The target was the VapC45 PIN like domain-containing protein from Thermus.

Target sequence: MSPVFFCDRNLGKGFGQKLRELGLAVELHDDHFAPDVSDEDLLRVVASRGWVVLTLDKRMRYRQEEKAAILRYRAGVILFPFPKNPQKGWLLVLASEFYQAQPQVQDFLQKTPPPFVARLRVDQSKSGRKRYRMEAIPLR

Starting minibinder sequence: GYENLSEEQRAELAELREDLSDEKGYIKFLKVIIAANEESESEMAFRKRELVEFKAEAVETKRQIKELLAQ

Here is the predicted structure of the unmutated complex.
């Protein structure tokens, strides 16, 4: 069964639409939730549907309450770290990278049932070749 | 100042500085997306609201750092 990815609002509609064009099963925040939905209610609903949350890694330290909710609802979350100098079009580049990383993402998802939080890492060689890996983050 | 802080307070300071760095990074991202002006009106309203919120959070984080260093 192919996973369904839920795109958090901070990724923008263009990110999720790009992934859909590339053939991934994607759900968008604004199709399911009002702007004022609480993070906990959102996570509860998305987790109950078995959807994997995609979101930007805005705060490395402030996520203790989010970790508790992820554990409680048995959610799966994939985080995208920021580049040091974000540029115009970066979200579409990120969408392309997530698509290129699908072998690694699928392997991780098959081996790691929810609950999880994992960061997508992109390593680039001097030749410009990109390598992708999933880095699980401790929930406890 | 810094030399007056306990080891625990120095760890708290390091965490606050990391928080501020993250907040500044997200503010920079939001400014780039807003300036590009390629998203819908509804999406741009969300970006601008987040920018206001994160600027306020950065101000509070700076205040906490200043207060800690005034010990």
């Amino acid at each position: 069964m192919s996973p369904v990815f839920f795109c958090d609002r901070n990724l923008g509609k263009g990110f999720g639409q790009k992934l859909r064009e590339l053939g991934l099963a994607v759900e968008l925040h604004d199709d399911h939730f009002a702007p004022d939905v609480s993070d906990e209610d959102l996570l509860r609903v998305v987790a109950s549907r078995g959807w994997v949350v995609l979101t930007l890694d805005k705060r490395m330290r402030y996520r203790q309450e989010e970790k508790a909710a992820i554990l409680r609802y048995r959610a799966g979350v994939i985080l995208f770290p920021f580049p040091k100098n974000p540029q115009k079009g970066w979200l579409l580049v990120l969408a392309s990278e997530f698509y290129q990383a699908q072998p690694q993402v699928q392997d991780f998802l098959q081996k790691t049932p929810p609950p999880f939080v994992a960061r997508l890492r992109v390593d680039q060689s001097k030749s410009g070749r990109k390598r992708y890996r999933m880095e699980a983050i401790p929930l406890r | 100042g810094y030399e007056n802080l306990s080891e625990e307070q120095r760890a708290e300071l390091a965490e606050l500085r990391e928080d501020l760095s993250d907040e500044k990074g997200y503010i920079k991202f939001l400014k780039v997306i807003i300036a590009a002006n390629e998203e819908s009106e509804s999406e741009m309203a969300f970006r601008k609201r987040e920018l206001v919120e994160f600027k306020a959070e950065a101000v509070e984080t700076k205040r906490q750092i200043k207060e800690l260093l005034a010990q």

All structures and binding outcomes described here were computed, not measured.

## Variant 1: E18→W

E18→W made no real difference to predicted binding. The binder's glutamate had only grazed target M60. Tryptophan lay against target R61 and R119 and hydrogen-bonded to R61 through its backbone, but binder E15 lost its salt bridge to R61. The gain and loss may have cancelled out. The starting sequence remained the working design.

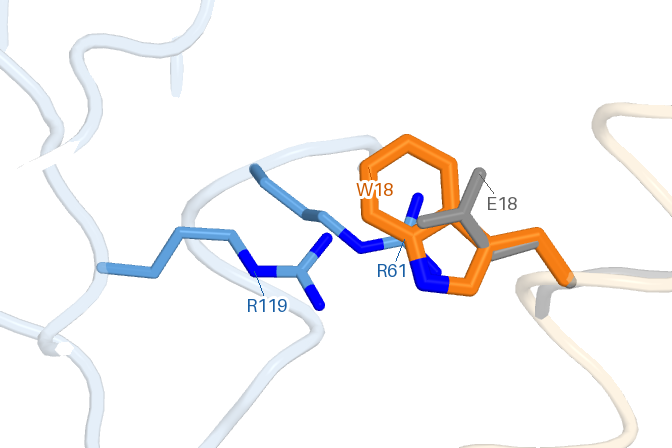
E18→W beside target R61 and R119, with the old binder laid onto the new pose, the old side chain in gray, the new one in orange and target residues in blue. Each close-up shows one of several predicted models, with close polar atoms joined by dashes; a bond that most other predictions lack is treated as absent in the text.

## Variant 2: F29→Y/R49→L

As a result of F29→Y/R49→L, predicted affinity decreased. Binder F29 had touched target L56, F82, P86, W90 and L91, and tyrosine kept only P86, W90 and L91. Leucine at 49 removed a positive charge near target R9 but made no lasting contact. The added hydroxyl at 29 may have fitted poorly in a tight, nonpolar site, though neither change was tried alone. Both were dropped.

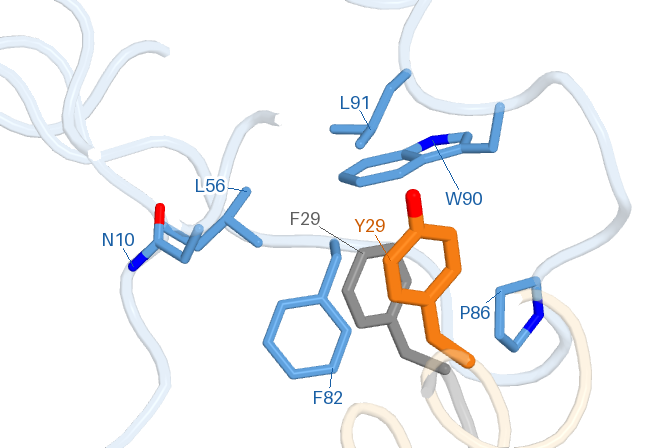
F29→Y among target N10, L56, F82, P86, W90 and L91.

## Variant 3: K28→V/A36→W

Judged against the working design, K28→V/A36→W conferred about the same modelled binding. Valine gave up the lysine's hydrogen bond to target N85 and its contact with P86. Tryptophan reached target P86 and Q87 as well as K88, which alanine had already touched, while binder V32 lost Q87. Contact seemed to have been redistributed along this target loop, and the pair was not kept.

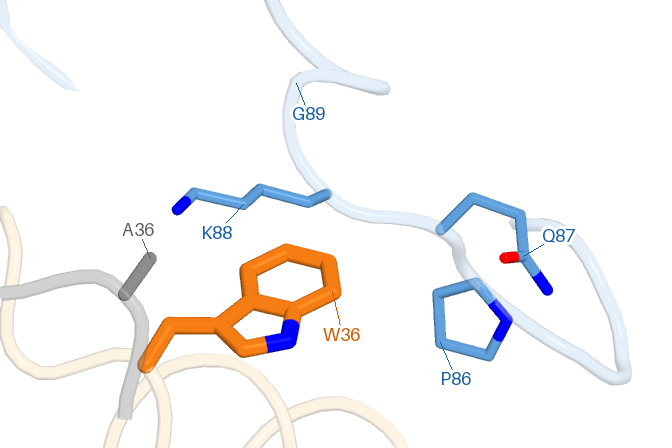
A36→W alongside target P86, Q87, K88 and G89.

## Variant 4: Y26→I/F46→I

What Y26→I/F46→I did was sharply reduce predicted binding. Isoleucine at 26 still met target K58 and F82, as tyrosine had. At 46 it kept target R9 but lost N10, and binder F54 came away from target R59. The smaller, branched side chains probably covered the surface less well than the rings, although the loss could not be assigned to either position. The working design was unchanged.

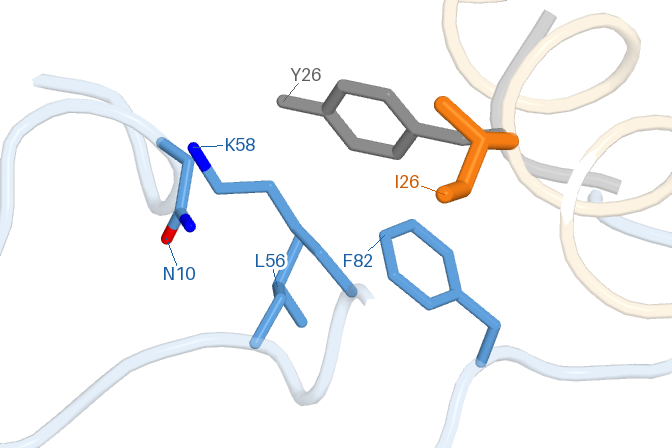
Y26→I with target N10, L56, K58 and F82.

## Variant 5: E15→K/E38→L

The E15→K/E38→L variant, set against the working design, was predicted to be a roughly equivalent binder. Lysine at 15 still rested on target R61 but lost the salt bridge, and leucine at 38 replaced a salt bridge to target K88 with a glancing touch. Neither charge pair appeared essential, as is common when water competes for the charges. The changes were set aside.

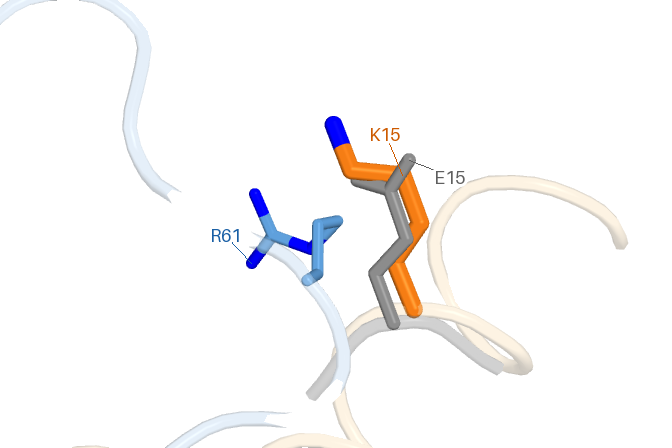
E15→K next to target R61.

## Variant 6: E43→D

E43→D left computed binding much the same. The shorter acid kept the glutamate's hydrogen bond to the backbone of target K13 and traded packing against that residue for a salt bridge. It also sat near target D30, where repulsion between like charges may have offset the new attraction. The working design retained E43.

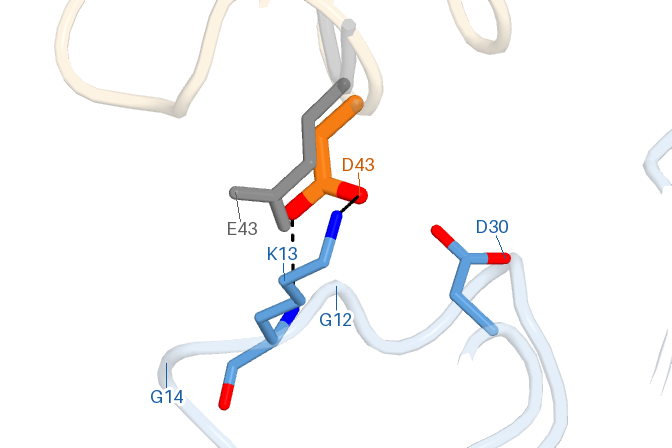
E43→D near target G12, K13, G14 and D30.

## Variant 7: F29→A

As a result of F29→A, predicted affinity increased. Alanine lost the ring's contacts with target L56, F82 and L91, but stayed against P86 and W90 and added a backbone hydrogen bond to W90. Binder Y26 now reached target L56, and binder V32 and I33 met target W90, although binder K28 lost its hydrogen bond to target N85.

The bulky ring had plausibly held the first helix off the target, so that removing it let the neighbours settle closer. This variant became the working design.

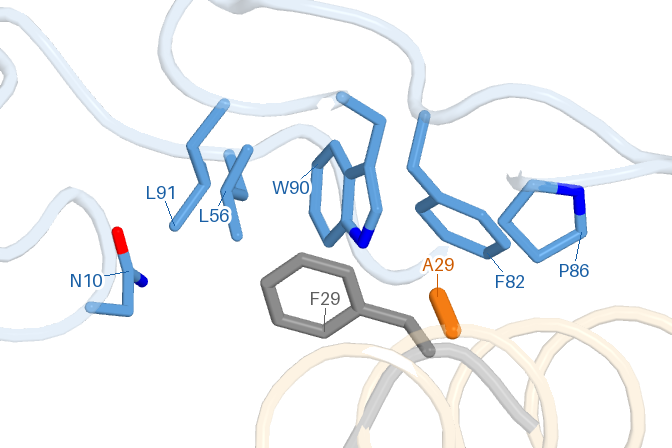
F29→A among target N10, L56, F82, P86, W90 and L91.

## Variant 8: E18→W

Judged against the working design, which now carried A29, E18→W conferred no appreciable change in predicted binding. Glutamate had just brushed target M60, and tryptophan found no stable partner, while binder E15 stopped leaning on target R61. The large ring seemed to add nothing in this setting and was not carried forward.

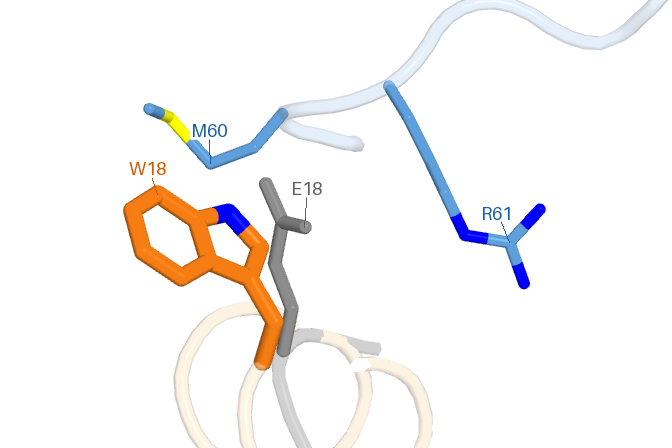
E18→W with target M60 and R61.

## Variant 9: D19→N/E43→Q

The effect of D19→N/E43→Q was to boost modelled binding. Both changes turned an acid into a neutral amide of similar size. At 19, packing and a salt bridge with target R61 gave way to a hydrogen bond to R61 and contact with Y62. At 43, the side chain left target K13 and hydrogen-bonded to both the backbone and side chain of target R9.

Binder E18 also gained salt bridges to target R61 and R119, and binder D22 settled against target K58. Binder E15, Y26 and A36 lost packing with target R61, K58 and K88, respectively. Amides can donate as well as accept hydrogen bonds, which may have suited these sites, but the contributions were not separated. Both changes entered the working design.

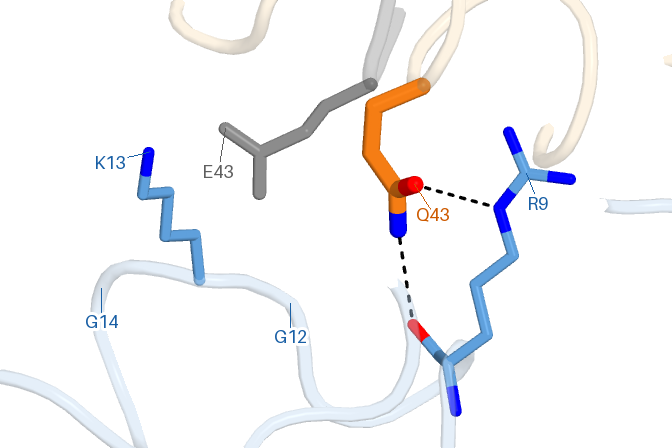
E43→Q near target R9, G12, K13 and G14.

## Variant 10: E39→N

Set against the working design, the E39→N variant was expected to bind about equally well. This binder loop residue had scarcely reached target G12, and asparagine made no persistent contact. Binder Q43 lost a hydrogen bond to target R9, apparently at little cost. The change was not adopted.

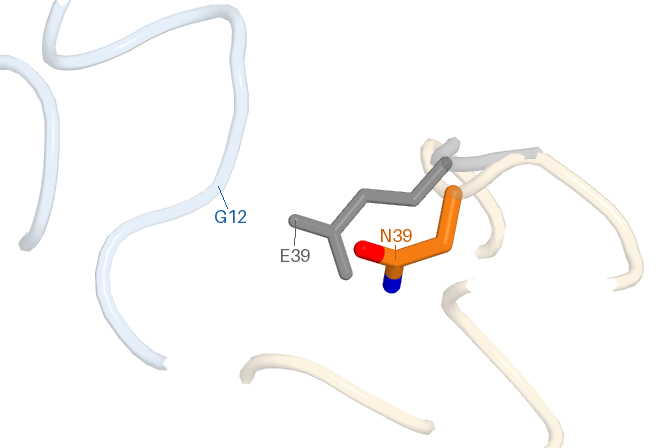
E39→N beside target G12.

## Variant 11: R47→Y

R47→Y made predicted binding essentially no different. Tyrosine preserved the arginine's packing against target N10 and its hydrogen bond to that residue's backbone, and added another to the backbone of G12. Binder E39 gained contacts with target G12, K13 and G14, while binder A29 lost target P86. The added contacts brought no evident benefit, and R47 stayed.

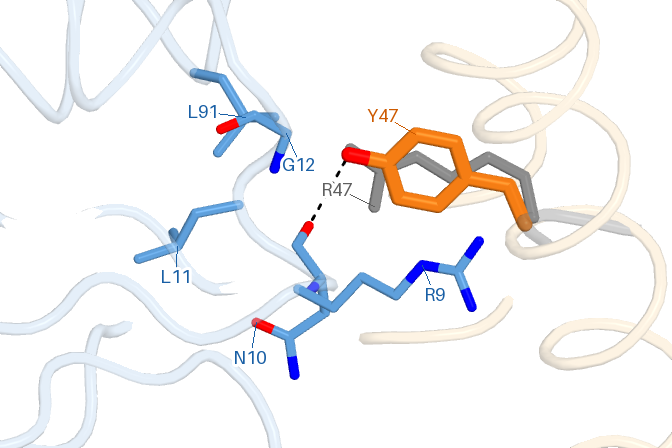
R47→Y with target R9, N10, L11, G12 and L91.

## Variant 12: G25→S

With G25→S, computed affinity decreased. Glycine, in the binder's first helix, had only skimmed target F82, whereas serine pressed against it. No lost contact explained the decline. Possibly even a small side chain crowded this spot, or the hydroxyl was poorly placed against a nonpolar ring. The working design kept G25.

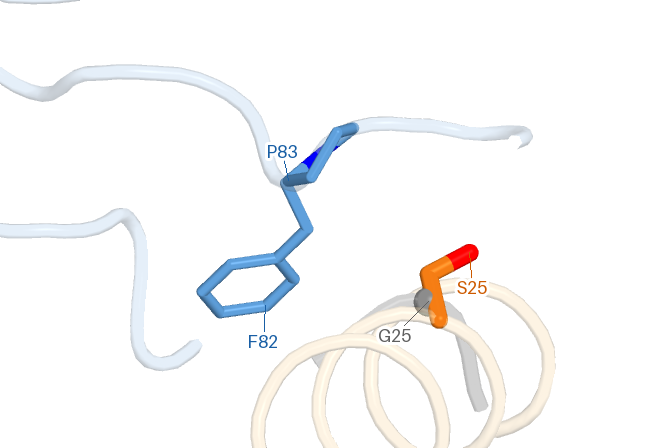
G25→S facing target F82 and P83.

## Variant 13: N19→E/I33→Y

Judged against the working design, N19→E/I33→Y conferred greatly diminished binding in the prediction. Glutamate formed a salt bridge with target R61 in place of the asparagine's hydrogen bond and lost target Y62. Tyrosine kept the isoleucine's contacts with target W90 and L91, hydrogen-bonded to their backbones and reached G89.

Further contacts formed with target K58 and M60, but binder E18 lost its hold on target R61 and R119. The adjacent acids may have competed for R61, or the larger ring may have displaced the helix. This pairing could not distinguish the two, and neither change was kept.

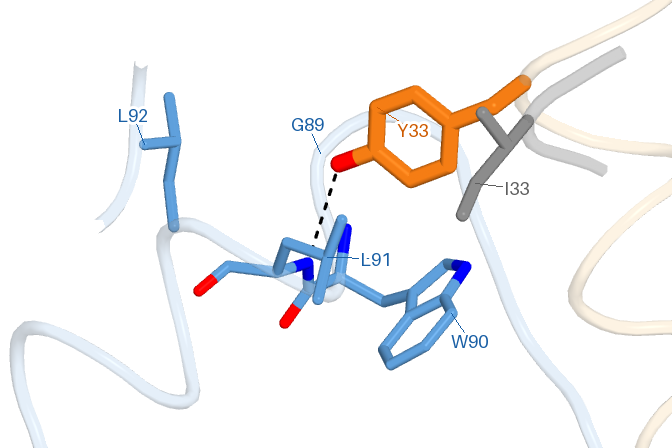
I33→Y alongside target G89, W90, L91 and L92.

## Variant 14: G25→M/E53→Y

What G25→M/E53→Y did was reduce predicted binding. Methionine spread over target F82, P83 and K84, where glycine had hardly touched F82. Tyrosine exchanged the glutamate's salt bridge to target R59 for packing against R61. The binder shifted, so that its Y26 gained contacts with target D57, K58 and R59 while its E18 lost target R61 and R119. Bulk at 25 may have forced the move, though the change at 53 could also have contributed. Both were discarded.

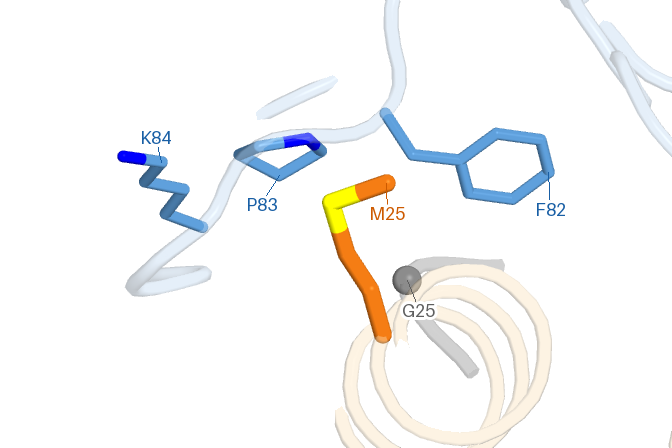
G25→M with target F82, P83 and K84.

## Variant 15: G25→W

The G25→W variant was modelled as a weaker binder than the working design. In place of glycine's faint contact with target F82, tryptophan lay along target K84, N85 and P86. Binder E50 and F54 picked up target K58, but binder D22 lost its packing there. Binder E18 lost its salt bridge to target R119, and binder N19 its hydrogen bond to target R61. As with serine and methionine, a side chain here seemed to hinder close approach, and glycine stayed.

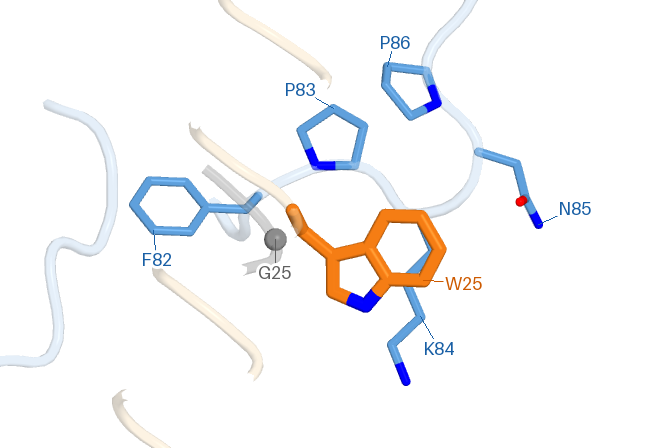
G25→W beside target F82, P83, K84, N85 and P86.

## Variant 16: E38→S

E38→S made little difference to expected binding. Serine gave up the salt bridge between this binder loop and target K88 and found nothing to replace it. Like the earlier leucine at 38, it suggested that the bridge contributed little. The working design stood as before.

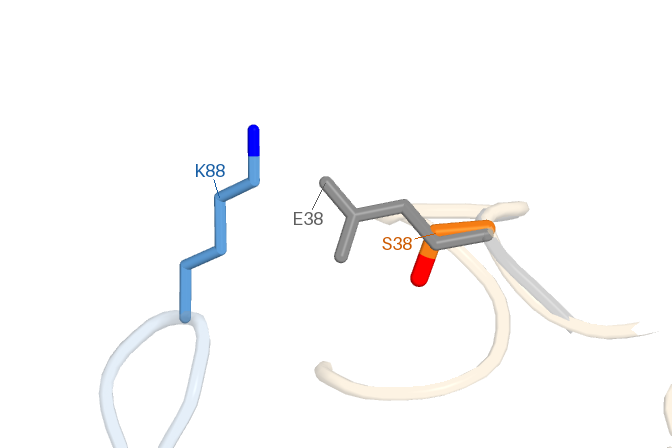
E38→S near target K88.

## Variant 17: F46→H

After F46→H, predicted affinity held. Histidine kept the phenylalanine's contact with target R9 and lost N10, just as isoleucine had in variant 4. Losing N10 alone was therefore unlikely to explain that earlier drop, which may have reflected the change at 26 or the lack of a flat ring at 46. Histidine was not carried forward.

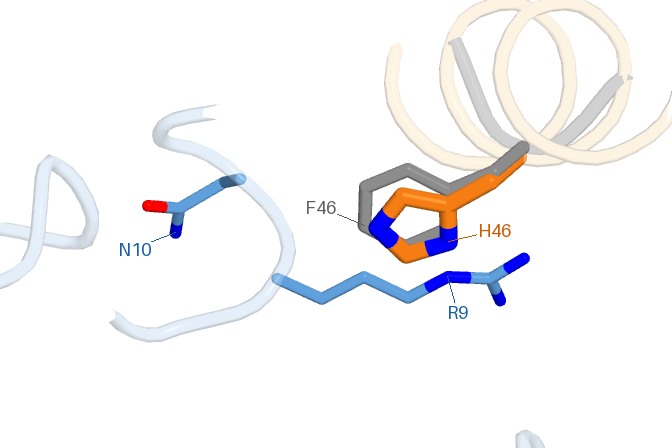
F46→H with target R9 and N10.

## Variant 18: E18→W

Judged against the working design, now carrying N19, A29 and Q43, E18→W conferred improved predicted binding. Tryptophan gave up the glutamate's salt bridges to target R61 and R119, stayed against R61 and added a backbone hydrogen bond to it.

An indole ring can pack favorably against arginine, but this change had been neutral twice before, once with similar contacts, so those contacts did not fully explain the gain. Its value evidently depended on the rest of the binder, perhaps on the neighbouring N19. W18 joined the working design.

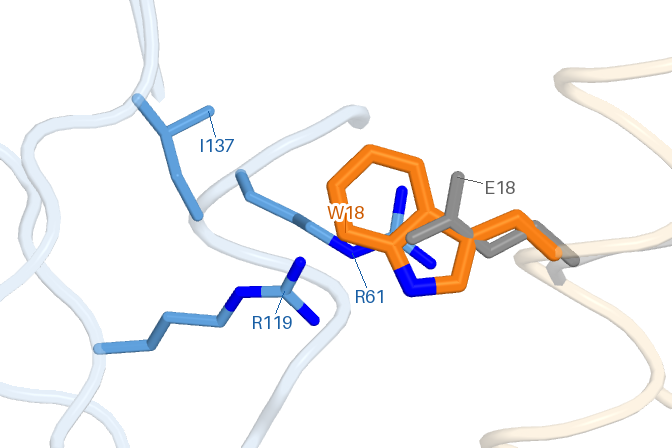
E18→W with target R61, R119 and I137.

## Variant 19: D22→K

The effect of D22→K was to reduce computed binding. Aspartate had rested on target K58 and formed salt bridges with K58 and R61. Lysine instead paired with target D57, hydrogen-bonded to its backbone and touched R59 and M60. Despite some new packing elsewhere, binder W18 no longer lay against target R61, and binder N19 lost target R61 and Y62. Reversing the charge beside this basic stretch probably disrupted the surrounding network, and D22 was retained.

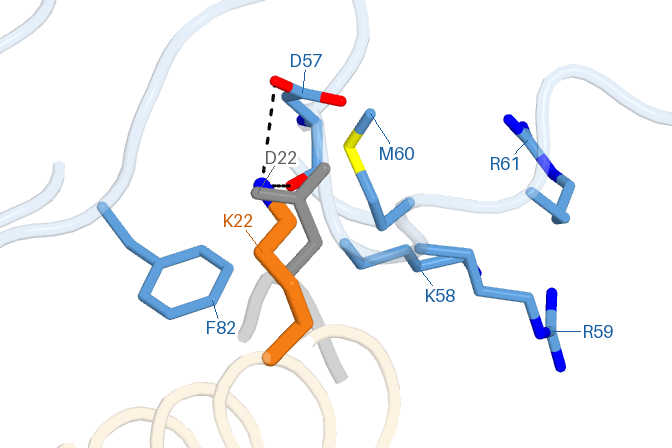
D22→K among target D57, K58, R59, M60, R61 and F82.

## The final design

The best design overall was variant 18, which carried E18→W/D19→N/F29→A/E43→Q. It was predicted to bind far better than the starting design, and its interface was modelled with confidence.

Final sequence: GYENLSEEQRAELAELRWNLSDEKGYIKALKVIIAANEESESQMAFRKRELVEFKAEAVETKRQIKELLAQ

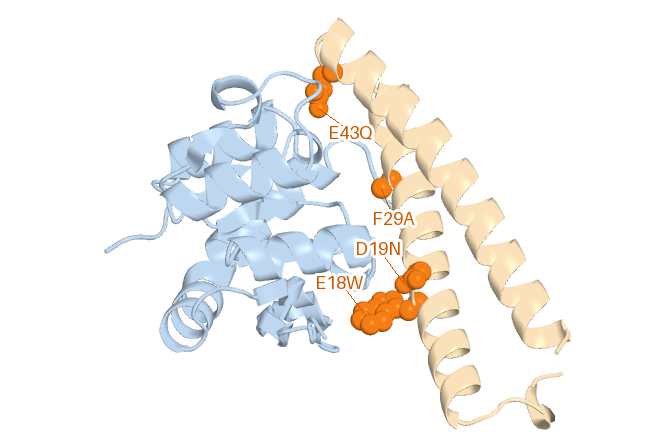
The whole final complex, with the target in pale blue, the binder in pale orange and the side chains that differ from the start as orange spheres.

## What the predictions favored

Along the binder's first helix, the predictions favored tryptophan at 18, an amide at 19 and an acid at 22, together engaging target K58, R61 and Y62. Farther along, they favored very small residues, glycine at 25 and alanine at 29, facing target F82, P86 and W90. Larger neighbours supplied much of the packing, with binder Y26 on target L56 and F82, and binder V32 and I33 around target W90.

On the second helix, the preferred design placed Q43 and a ring at 46, where histidine also served, against target R9. The amides at 19 and 43 were supported only as a pair. Binder R47 held target N10, and binder E53, F54 and E57 gathered around target R59. Binder positions 15, 38, 39 and 47 tolerated the replacements tried.

The predictions argued against a side chain at 25, a bulky ring at 29 and a positive charge at 22. They weighed most heavily against replacing the rings at 26 and 46 together with isoleucine, and against combining glutamate at 19 with tyrosine at 33.